User: The target is acyl carrier protein from Burkholderia pseudomallei.

Target sequence: SASPAASPPQPGDAPAPARLHAYLRDKLSQVLKLPPERIETDASFASYGVDSIMAMALITALEKELGSLPKTLFFEHESIEELGEYLLERQGQERACHASNV

Starting binder, a 79-residue minibinder: SPEMERYARELFIGLYEHLVEEKGFSREDALEVQRKLLKGEEKVIEVNGKTVRFSEMFLKEVRRNRPILEEVLRELEAQ

Backbone model:
């Protein structure tokens, strides 16, 4: 049987929302130079000291893999969970409206 | 710094575009949201019955970059 309390979930084995949270955590970790374990998915970006330069760097990095994104992502989304919900809904809308690579 | 100024400018231009394109604000109402942001630290701003809420991170950045953002607002108003 599994003992999940001892290990963080791995991105490849997790459901799609959890994989996206792990992806965003890794990106934020790279910009903040913090280990991913220090980054809580429900914590406010402000609590990690994310500023406009860091936010734009994150958006630019995300755009390379996810396509064009609004500059307002960090204006209205307080946490990885909120950002992840937005990105999943946007991705689902794109698939529903037009065939796209994922 | 020039890079910092560029990012601050992109934030306010991006906010203007977001308000108009996604939130349904008219040009004049979007500019009024931006004026209210620069005047105070209101997390929730209402203009003509439309409401928008901003994160603490964004409000902090507006205050930090206020002189640059005032210039951007003047440029947007002049368009």

Model: All structures and binding outcomes here are computed predictions, with nothing measured.

User: The first design changes the binder's E to K at position 56, in helix 3, where E56 only grazes target E78. Briefly, what is the predicted effect on binding?

Model: It impairs it, and the model cannot place the binder confidently. Lysine near an acidic residue looks attractive, so the contacts don't explain the loss. The starting design remains the running best.

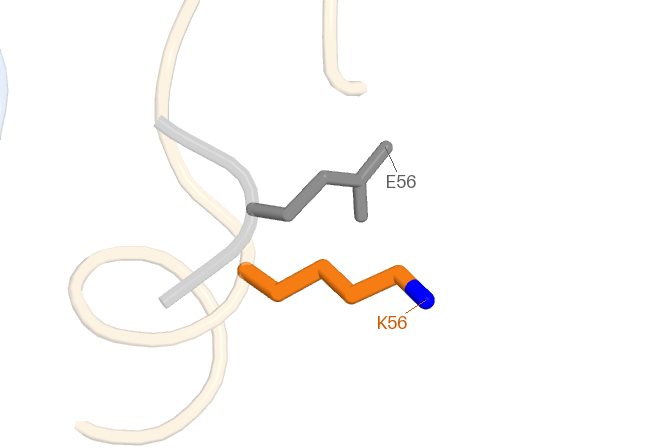
E to K at binder position 56, with no target residue near enough to draw; close-ups show old side chains in gray, new ones in orange and target residues in blue. Each close-up shows one of several predicted models, with close polar atoms joined by dashes; the text counts only contacts that most of the models share.

User: Binder L11, in helix 1, packs against target F75. How does L to R at position 11 change binding?

Model: It erodes predicted binding, leaving no reliable pose. A long, charged side chain probably makes a poor partner for the aromatic ring that leucine covers.

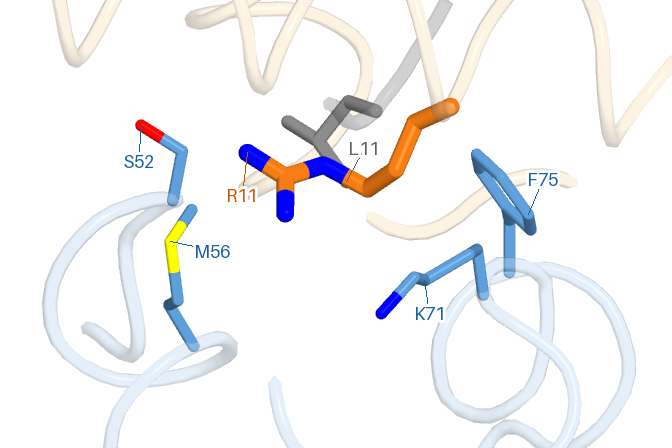
L to R at position 11, with target S52, M56, K71 and F75.

User: Take Y to N at position 7 with K to H at position 23, both in helix 1. Y7 rests on target I53 and M56, and K23 forms a salt bridge with target E76. Enhancing, neutral or detrimental?

Model: Enhancing, by prediction, and this becomes the running best. N7 just brushes target S52, I53 and M56, while H23 packs against and hydrogen-bonds to E76. Less bulk at 7 may let the helix settle, or histidine may suit E76, but neither substitution can be credited alone.

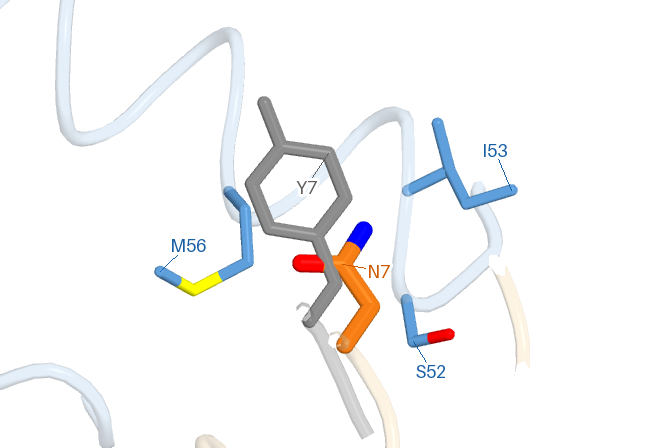
Y to N at position 7, with target S52, I53 and M56.

User: In the running best, loop residue F54 lies against target F75. Is F to Y at position 54 tolerated without loss of affinity?

Model: No, predicted affinity falls sharply, and the pose is uncertain. Tyrosine adds only a hydroxyl, so this site may lack room or a partner for a polar group.

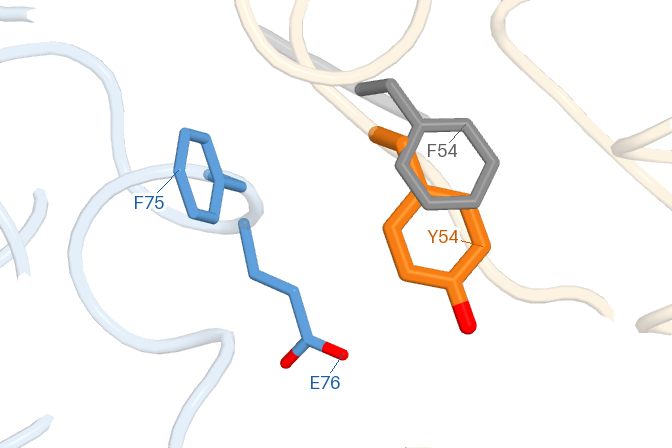
F to Y at position 54, with target F75 and E76.

User: I only have budget for variants that improve binding. Does L to I at position 11 qualify? L11 now contacts target S52, M56 and F75.

Model: It doesn't; predicted binding goes down. I11 touches the same residues, but contacts shift along the helix. Binder H18 leaves target T72 for P70, binder L15 loses F75, and binder E22 gains packing and a hydrogen bond with target Y86. Isoleucine branches nearer the backbone, which may seat the helix less well.

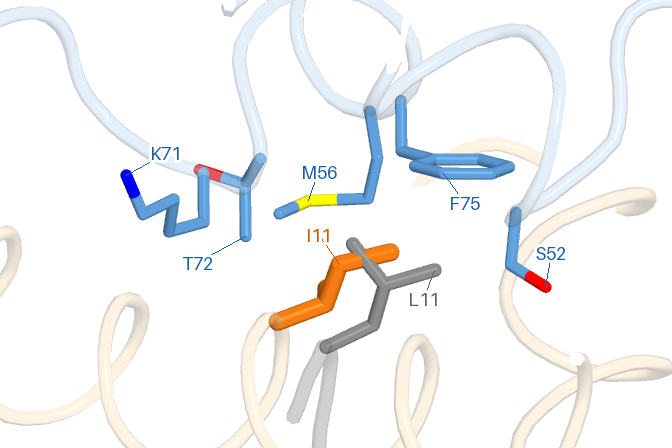
L to I at position 11, with target S52, M56, K71, T72 and F75.

User: Binder N7 lightly touches target S52, I53 and M56. Weaker or stronger with N to R at position 7?

Model: Much weaker in the prediction, with no dependable pose. Arginine's length and charge probably suit this largely nonpolar patch poorly.

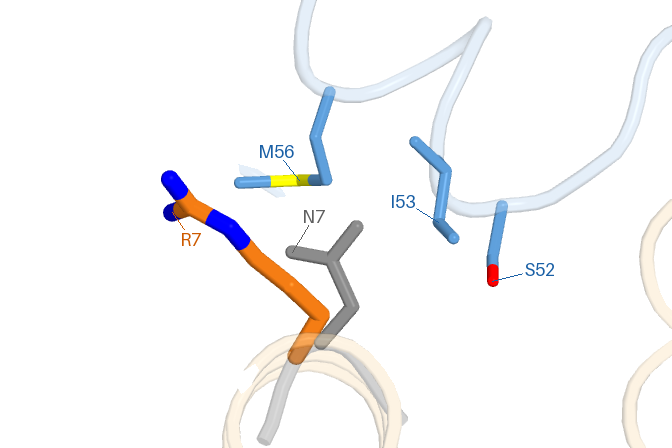
N to R at position 7, with target S52, I53 and M56.

User: And N to W at position 7, facing that same patch? Briefly, what happens to binding?

Model: The model predicts a large loss and finds no convincing placement. Added nonpolar surface is evidently not enough. Tyrosine fits here in the starting design, but tryptophan's wider ring system may crowd the target helix.

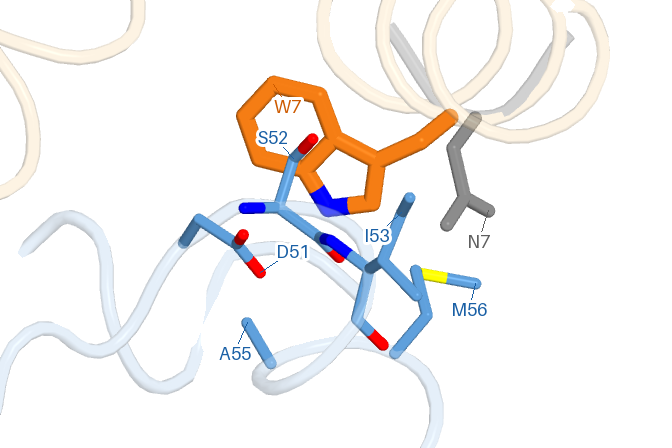
N to W at position 7, overlaid on the earlier pose, with target D51, S52, I53, A55 and M56.

User: Binder L15, in helix 1, packs against target F75. How does L to A at position 15 change binding?

Model: It erodes predicted binding, and the pose becomes uncertain. Alanine likely leaves a gap where leucine meets the target and supports nearby binder side chains.

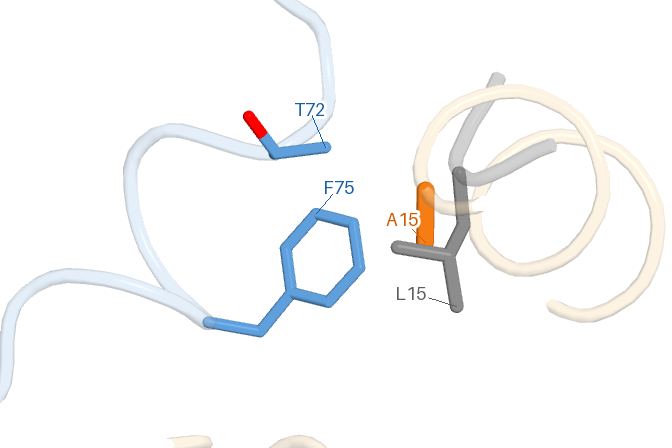
L to A at position 15, with target T72 and F75.

User: Binder E61, in helix 3, touches and hydrogen-bonds to target S52. How would you classify E to W at position 61?

Model: Strongly detrimental, according to the model, with no trustworthy pose. Tryptophan cannot accept hydrogen bonds as a carboxylate does, and it is probably too bulky here.

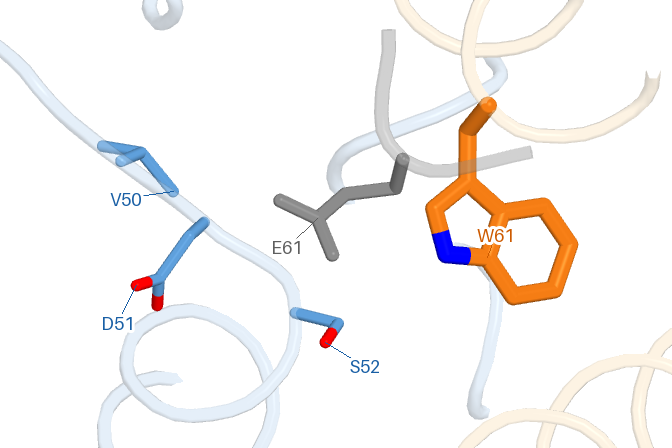
E to W at position 61, with target V50, D51 and S52.

User: Binder F58, also in helix 3, sits against target F75. Is F to M at position 58 tolerated?

Model: Yes, and predicted affinity even improves greatly, making this the running best. M58 still packs on F75. Binder E10, L11 and H18 gain contacts with target K71, T72 and P70, respectively. Meanwhile, binder L15 loses F75, H18 loses its hydrogen bond to T72, and E61 stops packing on S52. Flexible methionine may mold around F75 better than a rigid ring, letting helix 1 reseat.

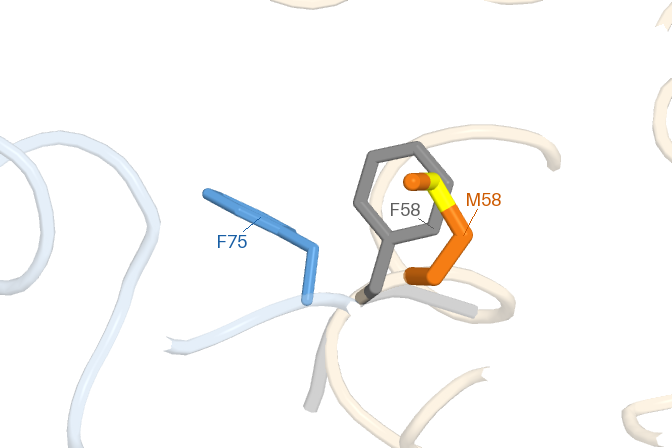
F to M at position 58, with target F75.

User: Would M to R at position 58 plus E to K at position 61 earn a place in my budget? M58 contacts target F75, and E61 hydrogen-bonds to target S52.

Model: It wouldn't; predicted binding drops steeply, with no reliable pose. Arginine puts charge beside F75, and lysine cannot accept a hydrogen bond from S52. Either could be responsible.

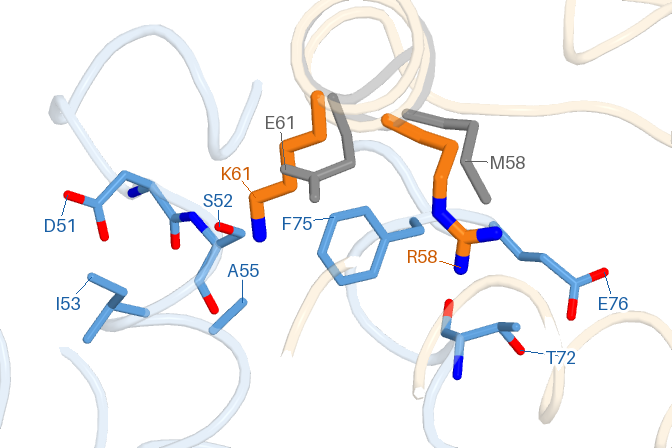
M to R at position 58 and E to K at position 61, overlaid on the earlier pose, with nearby target residues including D51, S52 and F75.

User: Consider F to M at position 54 with M to Q at position 57. F54 now rests on target E76, and M57, in helix 3, on target A46, V50, D51, F74 and F75. Weaker or stronger?

Model: Far weaker, as computed, and the placement is uncertain. The loop loses an aromatic ring while a polar amide enters a mostly nonpolar site, and their effects can't be separated.

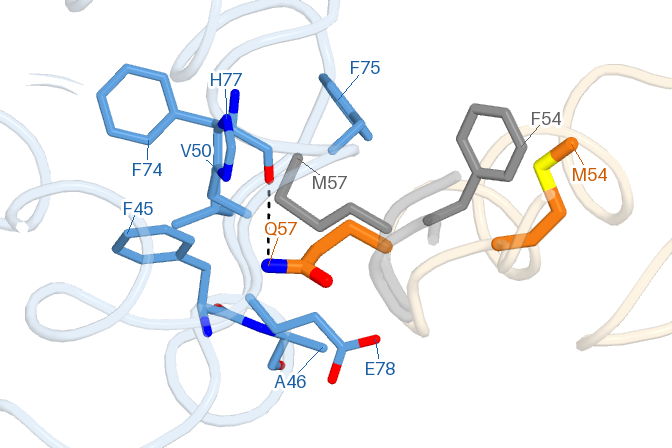
F to M at position 54 and M to Q at position 57, with nearby target residues including A46, V50, F74 and F75.

User: Binder L11 now packs against target T72 and F75. Briefly, L to F at position 11 and binding?

Model: It badly impairs predicted binding, and no credible pose emerges. With arginine and isoleucine also losing, the site seems to need leucine's shape as well as its nonpolar character.

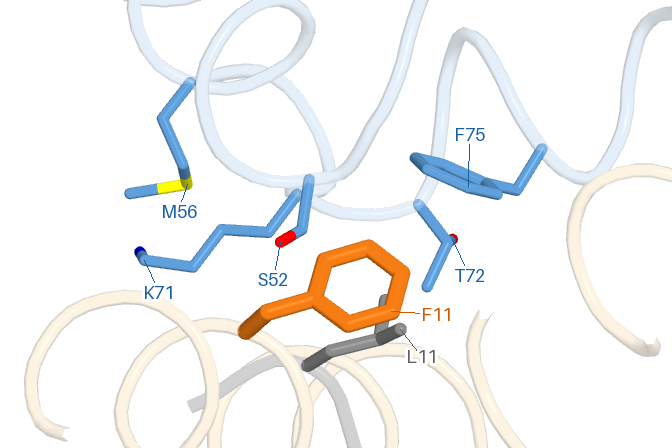
L to F at position 11, with target S52, M56, K71, T72 and F75.

User: How does L to F at position 15 with S to Y at position 55 change binding? L15 touches target T72. Loop residue S55 hydrogen-bonds to the backbone of target F74 and F75 and packs against F75 and E78.

Model: It severely erodes predicted binding, leaving the pose unresolved. Tyrosine probably cannot fit where serine reaches the target backbone, but the added bulk at 15 could also be responsible.

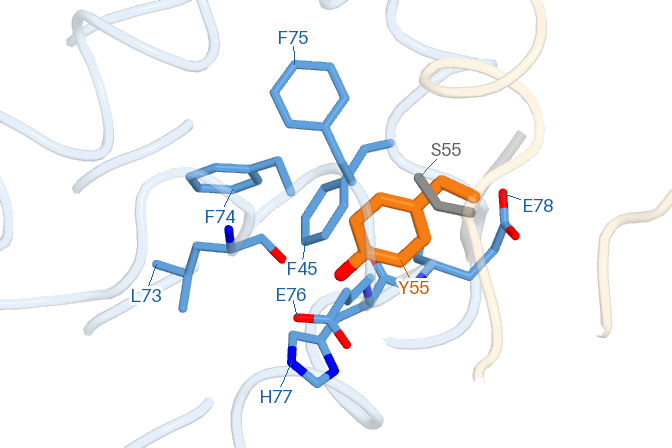
S to Y at position 55, overlaid on the earlier pose, with nearby target residues including F74, F75 and E78.

User: Binder M57 contacts target A46, V50, D51, F74 and F75. Is M to A at position 57 enhancing, neutral or detrimental?

Model: Enhancing in the model, so this is the new running best. A57 keeps A46 and F75, while binder M4 gains packing on target I53, and binder N7 on S52 and I53. A smaller side chain may let the binder sit closer, outweighing the contacts it gives up.

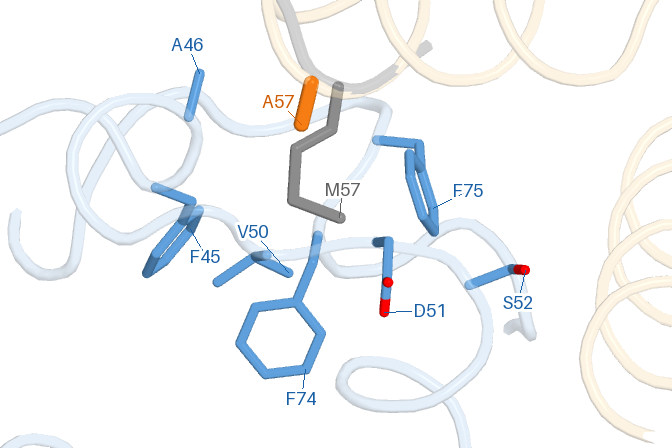
M to A at position 57, with nearby target residues including A46, V50, F74 and F75.

User: Binder E61 now hydrogen-bonds to target S52, including its backbone, and packs against S52 and F75. Is E to N at position 61 tolerated?

Model: No, predicted affinity is lost. N61 only skims S52 and F75. Binder M4 gains contact with target D51 and a backbone hydrogen bond to S52, but binder E22 loses its hydrogen bond to target Y86. Asparagine is likely too short to replace glutamate's bonds to S52.

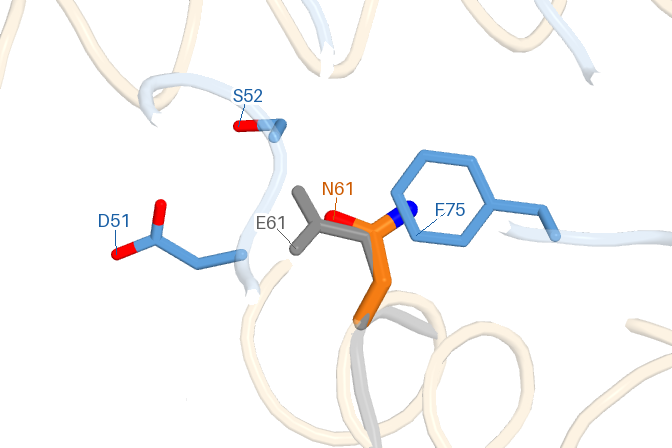
E to N at position 61, with target D51, S52 and F75.

User: Does L to F at position 15 qualify for my budget on its own? L15 still touches target T72.

Model: It doesn't; predicted binding goes far down. F15 keeps the T72 contact, but a salt bridge between binder R64 and target D51 disappears. The larger ring may shift the binder. This substitution could thus explain the earlier paired loss, leaving the effect of tyrosine at 55 unknown.

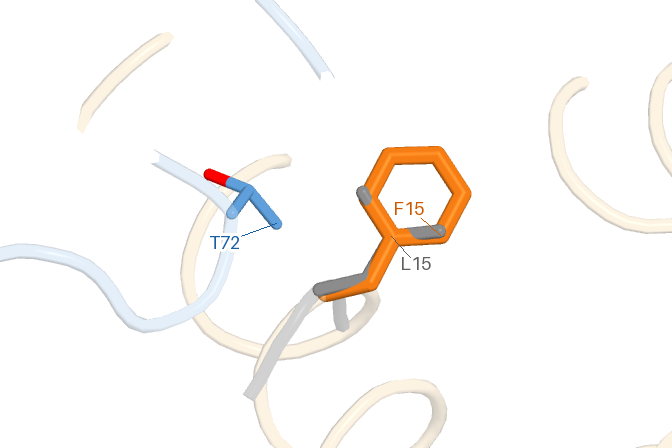
L to F at position 15, with target T72.

User: Binder F54 lies against target E76. Weaker or stronger with F to H at position 54?

Model: Much weaker by prediction, without a dependable pose. Histidine and tyrosine both add polarity, and the design with methionine also loses, so phenylalanine's nonpolar ring may help shape this loop.

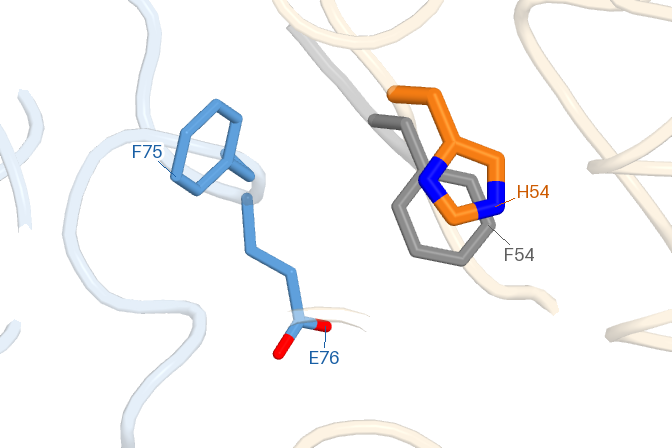
F to H at position 54, overlaid on the earlier pose, with target F75 and E76.

User: Which design is best overall, and what does this target want from a binder?

Model: The best carries Y to N at position 7, K to H at position 23, M to A at position 57 and F to M at position 58. Its predicted binding is far better than the starting design's, and its modelled interface is confident.

Its sequence: SPEMERNARELFIGLYEHLVEEHGFSREDALEVQRKLLKGEEKVIEVNGKTVRFSEAMLKEVRRNRPILEEVLRELEAQ

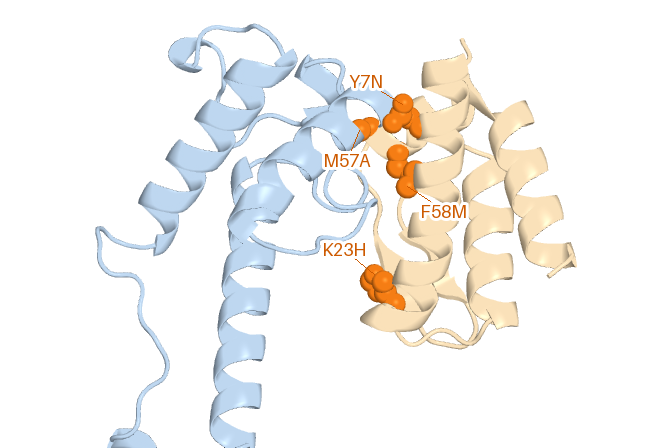
The final complex, with the target pale blue, the binder pale orange and side chains that differ from the start as orange spheres.

The predictions favor closely fitted nonpolar side chains around target F75: leucine at binder position 11, flexible methionine at 58 and small alanine at 57. They also favor leucine at 15 against target T72 and phenylalanine at 54 beside target E76.

Polar contacts surround this core. Binder S55 hydrogen-bonds to the backbone of target F74 and F75, and position 61 does best with glutamate reaching target S52. Binder H18 and H23 hydrogen-bond to target E76, and binder E22 to target Y86, while binder K43 and R64 pair with target E78 and D51. Most of these are never varied alone, and the predicted gain from N7 and H23 belongs to the pair.

The predictions argue against arginine or tryptophan at 7, a changed shape or charge at 11, alanine or phenylalanine at 15, polar rings at 54, lysine at 56, and tryptophan or asparagine at 61. Every design that introduces an aromatic ring larger than the side chain it replaces fares worse, so a snug fit appears to matter more here than added bulk.